An antibody Fv against ribosomal protein uL29

The surface we are looking at is mostly one face of a helix, and the loop that follows it, on large ribosomal subunit protein uL29. It mixes hydrophobic side chains with arginine and lysine, and our binder, an antibody Fv, covers it with both chains. All structures and binding effects here are model predictions, so experiments might tell a different story. Numbering is sequential along each chain.

The target: MMKANELREKSAQQLNEQLLGLLRDQFNLRMQKATGQLGQSHLLSQVKRDIARVKTVLNQQAGK

The starting design: VH: QVQLVQSGAEVKKPGASVKVSCKASGYTFTDYEINWVRQATGQGLEWMGWMQILLGLTGYAQKFQGRVTMTRNTSISTAYMELSSLRSEDTAVYYCARDLISDDDDYIGGMDVWGQGTTVTVSS VL: QSVLTQPPSVSAAPGQKVTISCSGSSSKIRRANMYWYQQLPGTAPKLLIYSNNKRLSGIPDRFSGSKSGTSATLGITGLQTGDEADYYCGTLLNNNKAYWVFGGGTKLTVL

At the start, heavy-chain Glu33, Trp50, Gln52 and Leu57 surround target Phe27, while heavy-chain Leu54 and Leu55 rest on target Leu23. CDR-H3 lies farther along the helix, and the light chain reaches the loop. Each mutant is built on, and compared with, the best design so far, which we call the reference.

We begin with alanine in place of light-chain Asn94, in CDR-L3, which is predicted to be harmful. The asparagine lies against target Thr35 and hydrogen-bonds to Gln37. Alanine cannot make that side-chain bond, which may be the reason, but the mutant has no reliable pose to inspect.

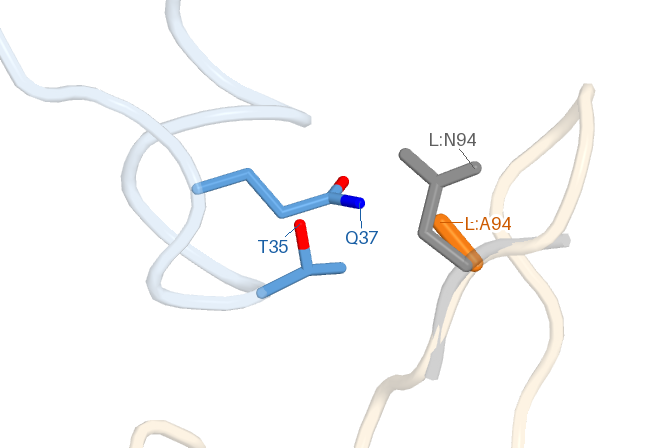
Alanine (orange) in place of light-chain Asn94 (gray), with target Thr35 and Gln37 in blue. Here and below, any dashes link polar atoms that lie close in one sampled model; the description keeps to bonds found in a majority of the models.

Next come glutamate in place of heavy-chain Leu54 and serine in place of heavy-chain Tyr107. The pair is predicted to be harmless but no help, so the reference stays. In CDR-H2, Glu54 still touches target Leu23 and adds a salt bridge to target Lys55. In CDR-H3, the serine trades the ring's contacts with target Arg30, Met31 and Ala34 for Lys33, while neighboring aspartates gain contacts. Gains and losses may cancel.

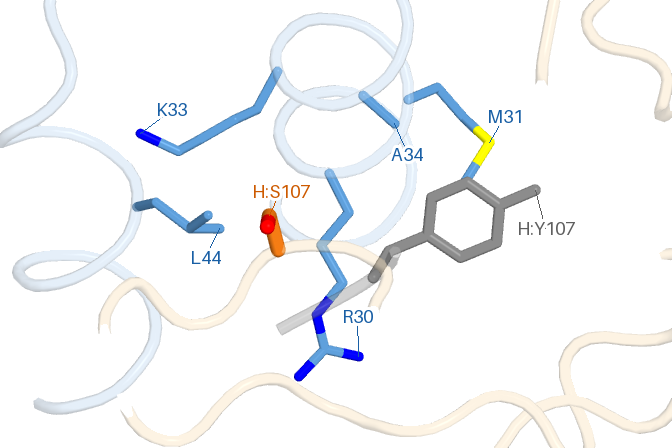
Serine in place of heavy-chain Tyr107, near target Arg30, Met31, Lys33 and Ala34.

With tyrosine in place of light-chain Asn33 and isoleucine in place of light-chain Lys97, the mutant scores above the reference and replaces it. The CDR-L1 asparagine only grazes target Ala34, whereas the larger ring settles against it. Position 97 has no lasting target contact either way, so tyrosine is the likelier contributor, though we cannot separate them. Light-chain Asn94 also loses its hydrogen bond to target Gln37.

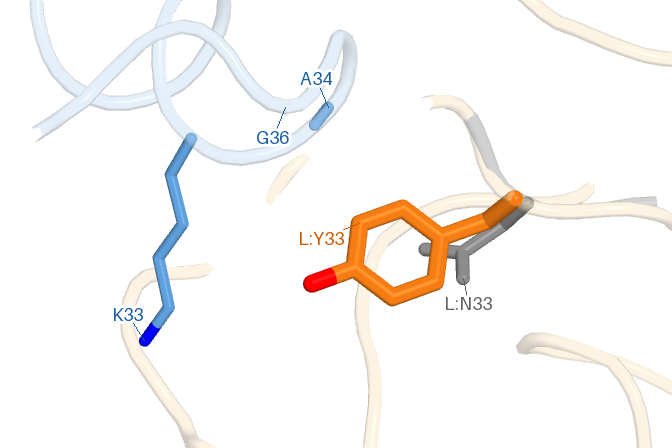
Tyrosine in place of light-chain Asn33, beside target Lys33, Ala34 and Gly36.

Now take tryptophan in place of heavy-chain Leu55 and phenylalanine in place of heavy-chain Ile108. These are predicted to destabilize the complex severely. The leucine sits on target Leu23 and Arg24, the isoleucine on target Lys33 and Ala34. Aromatic rings may be too bulky at one or both sites, but the mutant cannot be placed with confidence.

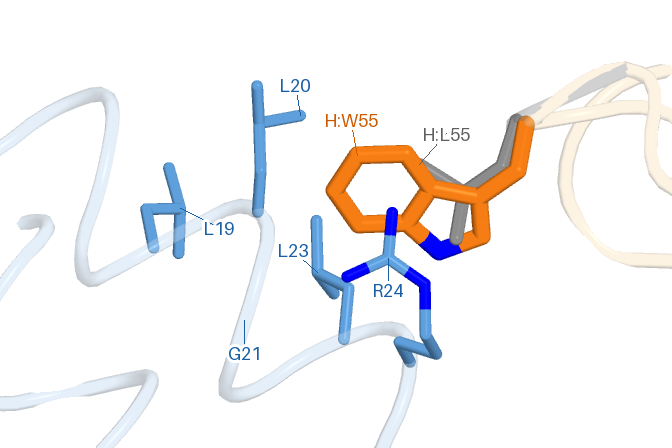
Tryptophan in place of heavy-chain Leu55, laid onto the earlier design's pose near target Leu20, Leu23 and Arg24.

For tyrosine in place of heavy-chain Gln52, together with alanine in place of light-chain Asn94, the predicted effect is positive, and we carry both forward. Position 52 still meets target Phe27, now ring against ring, and heavy-chain Leu57 gains contact with target Arg24. Ala94 stays on target Thr35. Why does the alanine pass this time? Perhaps it costs less with the asparagine's hydrogen bond already gone, or perhaps the tyrosine outweighs its cost.

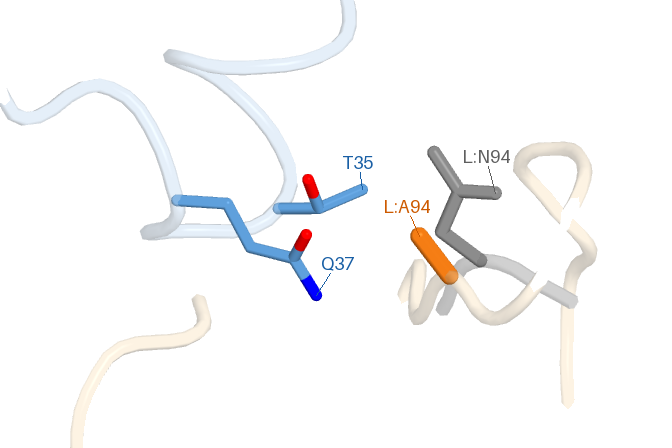
Alanine in place of light-chain Asn94, beside target Thr35 and Gln37.

Glutamate in place of heavy-chain Leu55, with threonine in place of heavy-chain Asp105, scores far below the reference. The glutamate forms a salt bridge with target Arg24 but leaves Leu23, and the neutral threonine gives up the aspartate's salt bridge with target Lys33. Heavy-chain Leu57 also comes off target Phe27. Either mutation could be responsible.

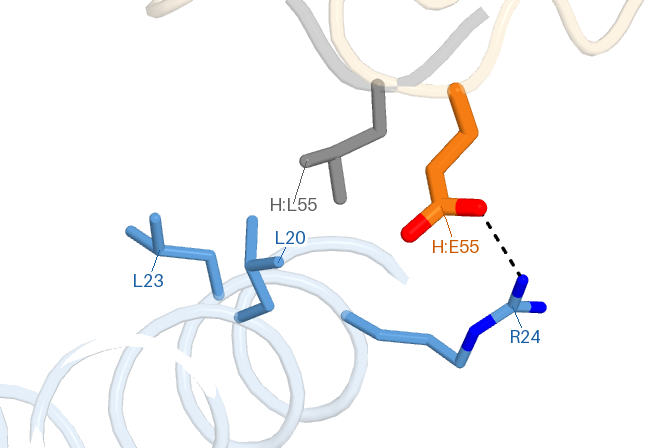
Glutamate in place of heavy-chain Leu55, with target Leu20, Leu23 and Arg24.

Then we have glutamate in place of heavy-chain Leu55 alone, and it is predicted to be very harmful. Again the salt bridge to target Arg24 forms, and again position 55 loses target Leu23 while heavy-chain Leu57 loses target Phe27. So this mutation suffices for a large loss. A charge pair, probably exposed to water, seems a poor exchange for hydrophobic packing here.

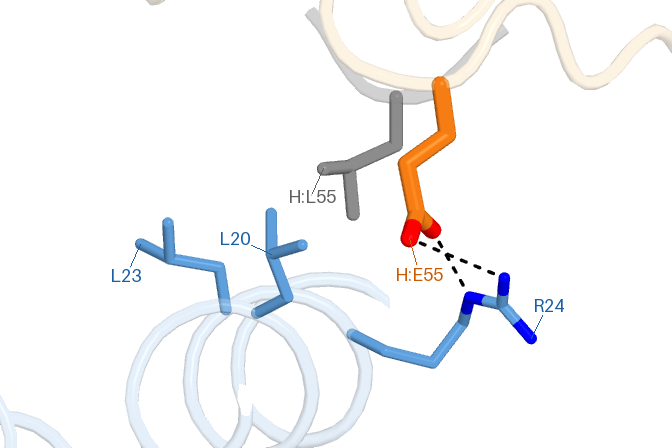
Glutamate in place of heavy-chain Leu55, facing target Leu20, Leu23 and Arg24.

The next mutant has proline in place of heavy-chain Ile108 and asparagine in place of light-chain Tyr33, and its predicted effect is negative. In the current reference the tyrosine only brushes target Lys33 and Ala34, and asparagine loses even that. Position 108 makes no persistent contact before or after, though proline could reshape CDR-H3, where Ile101 gains a backbone hydrogen bond to target Arg30. These small shifts do not settle the cause.

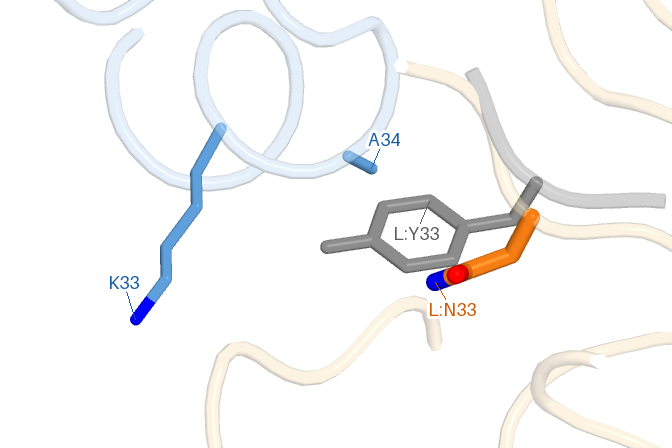
Asparagine in place of light-chain Tyr33, near target Lys33 and Ala34.

Putting glutamate in place of heavy-chain Tyr52 and asparagine in place of light-chain Ala94 is predicted to destabilize the complex. The glutamate still touches target Phe27, but offers a charge to a nonpolar ring, plausibly a poorer match. The asparagine keeps target Thr35 and reaches Gln37, without a hydrogen bond. Elsewhere, heavy-chain Leu57 leaves target Arg24, and light-chain Arg31 leaves target Gly36.

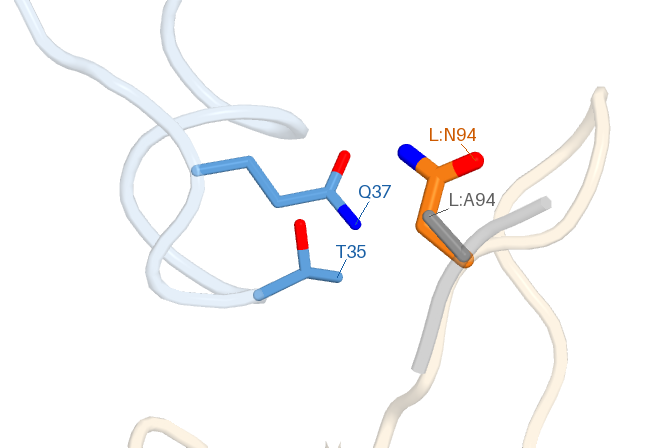
Asparagine in place of light-chain Ala94, with target Thr35 and Gln37.

At the same positions, aspartate in place of heavy-chain Tyr52 and glutamate in place of light-chain Ala94 have a strongly negative predicted effect. No trustworthy pose emerges. We can only infer that carboxylates, which are costly to strip of water, sit badly where the old residues meet target Phe27, Thr35 or both.

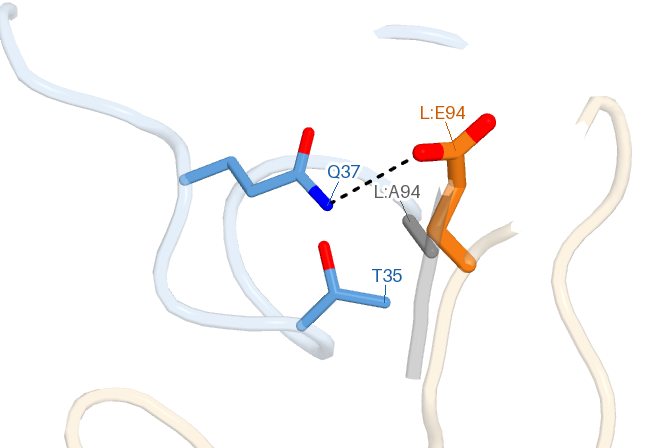
Glutamate in place of light-chain Ala94, with target Thr35 and Gln37.

Consider histidine in place of heavy-chain Leu57 and isoleucine in place of light-chain Leu92. This mutant scores far below the reference. The first leucine spans target Arg24 and Phe27, and the second lies on target Thr35. Histidine is more polar, and isoleucine branches closer to the backbone. Either could disturb the fit, and the pose is too uncertain to say which.

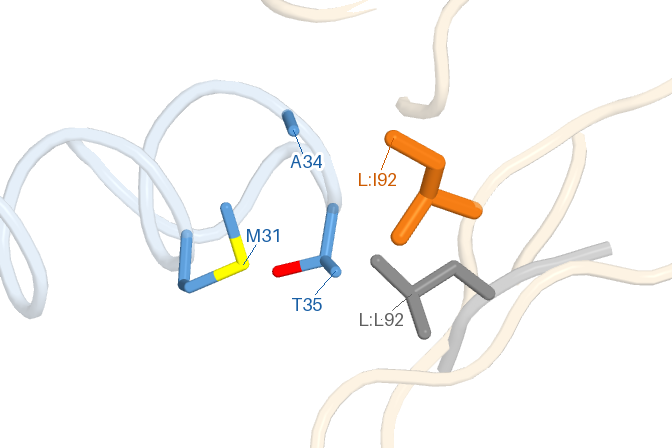
Isoleucine in place of light-chain Leu92, near target Met31, Ala34 and Thr35.

In CDR-H1, leucine in place of heavy-chain Glu33 is predicted to stabilize the complex, giving us a new reference. Both side chains touch target Phe27, so the partner is unchanged and the chemistry differs. As the only mutation, leucine earns the credit, probably because it removes a charge from beside the ring and supplies nonpolar surface.

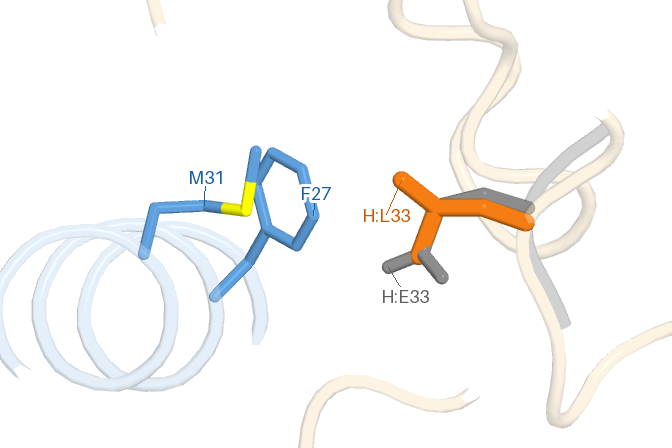
Leucine in place of heavy-chain Glu33, beside target Phe27 and Met31.

Glutamine in place of light-chain Arg31, with leucine in place of light-chain Ala98, is predicted to be harmful. The arginine rests against target Gly36, while glutamine only skims it and Thr35. Leucine keeps the alanine's contact with target Met31, but heavy-chain Trp50 loses its own. The larger residue may crowd that spot, although the loosened loop contact could matter too.

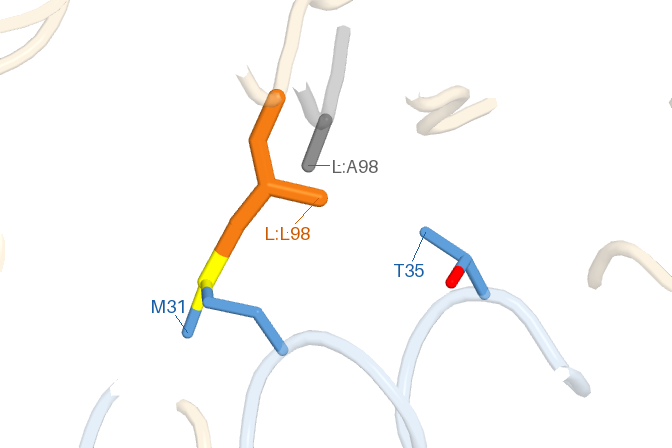
Leucine in place of light-chain Ala98, near target Met31 and Thr35.

With valine in place of heavy-chain Tyr52 and tyrosine in place of heavy-chain Asp104, the predicted effect is strongly negative. Valine still reaches target Phe27, but heavy-chain Leu57 no longer does, and heavy-chain Trp50 parts from target Met31. Position 104 loses only a glancing contact with target Lys33. This suggests, without isolating it, that position 52 needs size and shape as well as hydrophobicity.

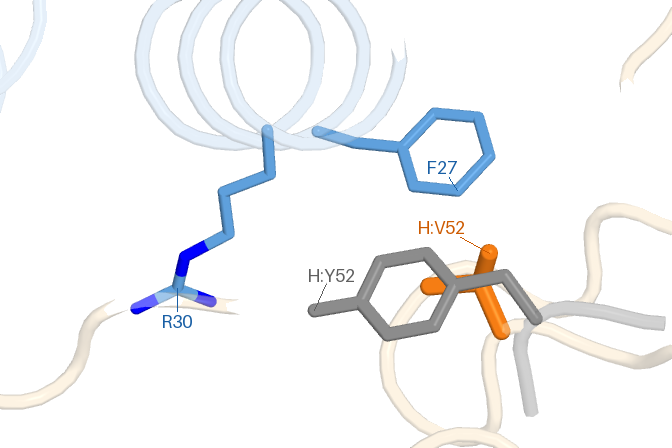
Valine in place of heavy-chain Tyr52, with target Phe27 and Arg30.

Valine in place of heavy-chain Ile101, in CDR-H3, scores about level with the reference, so isoleucine stays. The isoleucine covers target Arg30, Met31 and Ala34, whereas the shorter valine just brushes Arg30, and light-chain Ala98 loses target Met31. We might expect a penalty, and the contacts do not explain its absence.

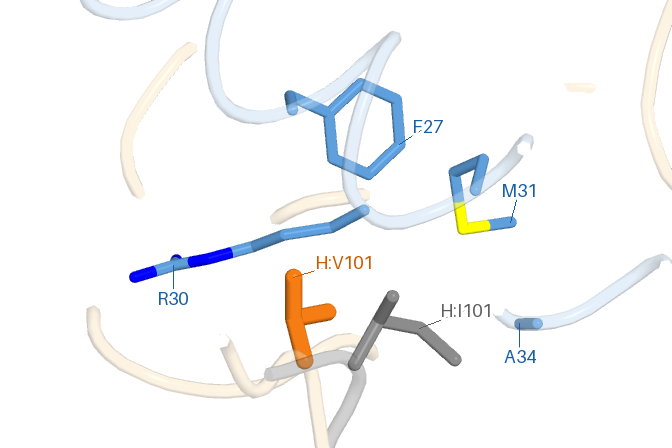
Valine in place of heavy-chain Ile101, among target Phe27, Arg30, Met31 and Ala34.

Isoleucine in place of light-chain Arg31 and arginine in place of light-chain Ala94 are together predicted to be harmless, without a gain, and are not kept. Isoleucine preserves the contact with target Gly36, hinting that a positive charge is dispensable there. Arginine holds target Thr35 and adds a hydrogen bond to Gln37, with no net benefit in this pairing.

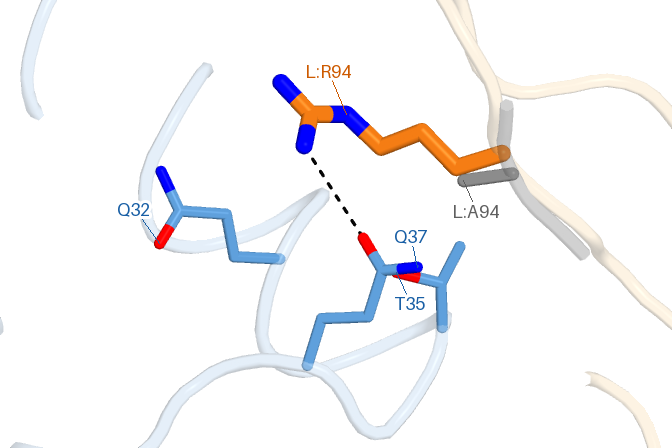
Arginine in place of light-chain Ala94, near target Gln32, Thr35 and Gln37.

A mutant with lysine in place of heavy-chain Tyr52 and threonine in place of heavy-chain Asp103 scores below the reference. Lysine lies against target Phe27, though a flexible, charged chain probably substitutes poorly for a ring. Position 103 loses its backbone hydrogen bond to target Lys33 and only grazes Arg30, to which heavy-chain Ser102 gains a backbone bond. Heavy-chain Leu54 also slips off target Leu23, so the blame may be shared.

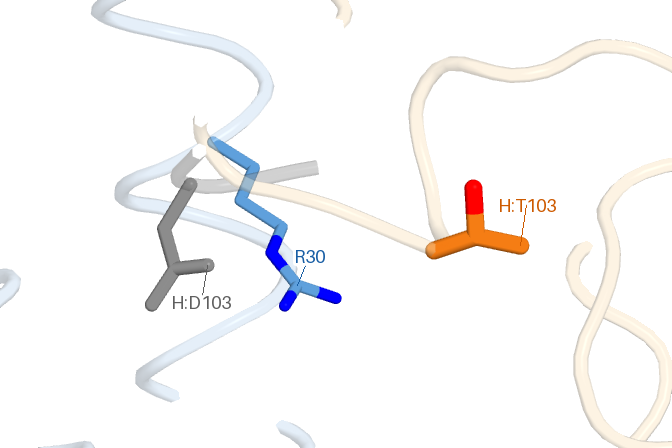
Threonine in place of heavy-chain Asp103, near target Arg30, with the old binder laid onto the new pose.

For isoleucine in place of heavy-chain Leu33, the predicted effect is about neutral, and leucine stays. Isoleucine keeps target Phe27 and adds Met31, while light-chain Ala98 loses that methionine. Either aliphatic shape appears to serve.

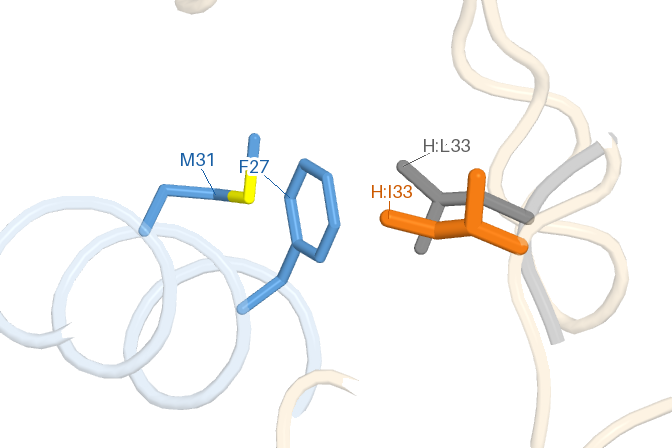
Isoleucine in place of heavy-chain Leu33, beside target Phe27 and Met31.

Our best design therefore carries heavy-chain Leu33 and Tyr52, with light-chain Tyr33, Ala94 and Ile97. It scores far above the start, and its interface is predicted with moderate confidence.

The final design: VH: QVQLVQSGAEVKKPGASVKVSCKASGYTFTDYLINWVRQATGQGLEWMGWMYILLGLTGYAQKFQGRVTMTRNTSISTAYMELSSLRSEDTAVYYCARDLISDDDDYIGGMDVWGQGTTVTVSS VL: QSVLTQPPSVSAAPGQKVTISCSGSSSKIRRAYMYWYQQLPGTAPKLLIYSNNKRLSGIPDRFSGSKSGTSATLGITGLQTGDEADYYCGTLLANNIAYWVFGGGTKLTVL

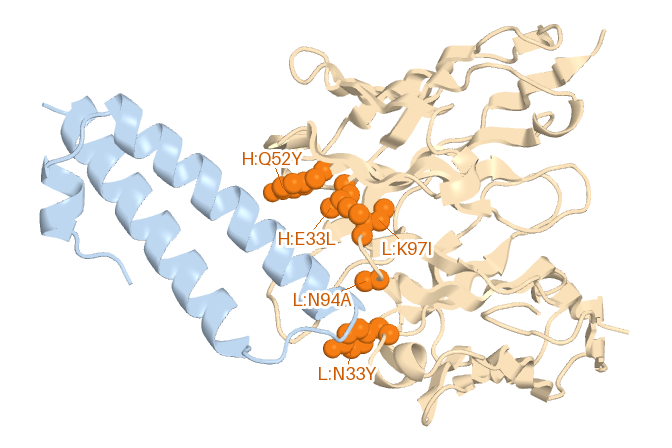
The whole final complex, with the target pale blue, the binder pale orange and the side chains that differ from the start as orange spheres.

So what does this target want? Above all, the predictions favor an uncharged, hydrophobic cradle for target Phe27: leucine or isoleucine at heavy-chain 33 and tyrosine at 52, alongside heavy-chain Trp50 and Leu57. They also favor leucine at heavy-chain 55, over target Leu23. Charge finds a place farther along, where heavy-chain Asp105 pairs with target Lys33, though its worth is never isolated. In the light chain, the favored design sets Tyr33 on target Ala34, Leu92 and Ala94 on target Thr35, and a small Ala98 on target Met31, with some latitude at light-chain 31 and 94.

The predictions most clearly disfavor glutamate at heavy-chain 33 or 55, even when the latter makes a salt bridge. From paired mutations, and so less firmly, they disfavor charged or small residues at heavy-chain 52, histidine at heavy-chain 57, and extra bulk at heavy-chain 55 or light-chain 98. On this surface, they reward well-fitted nonpolar packing more than an added polar bond.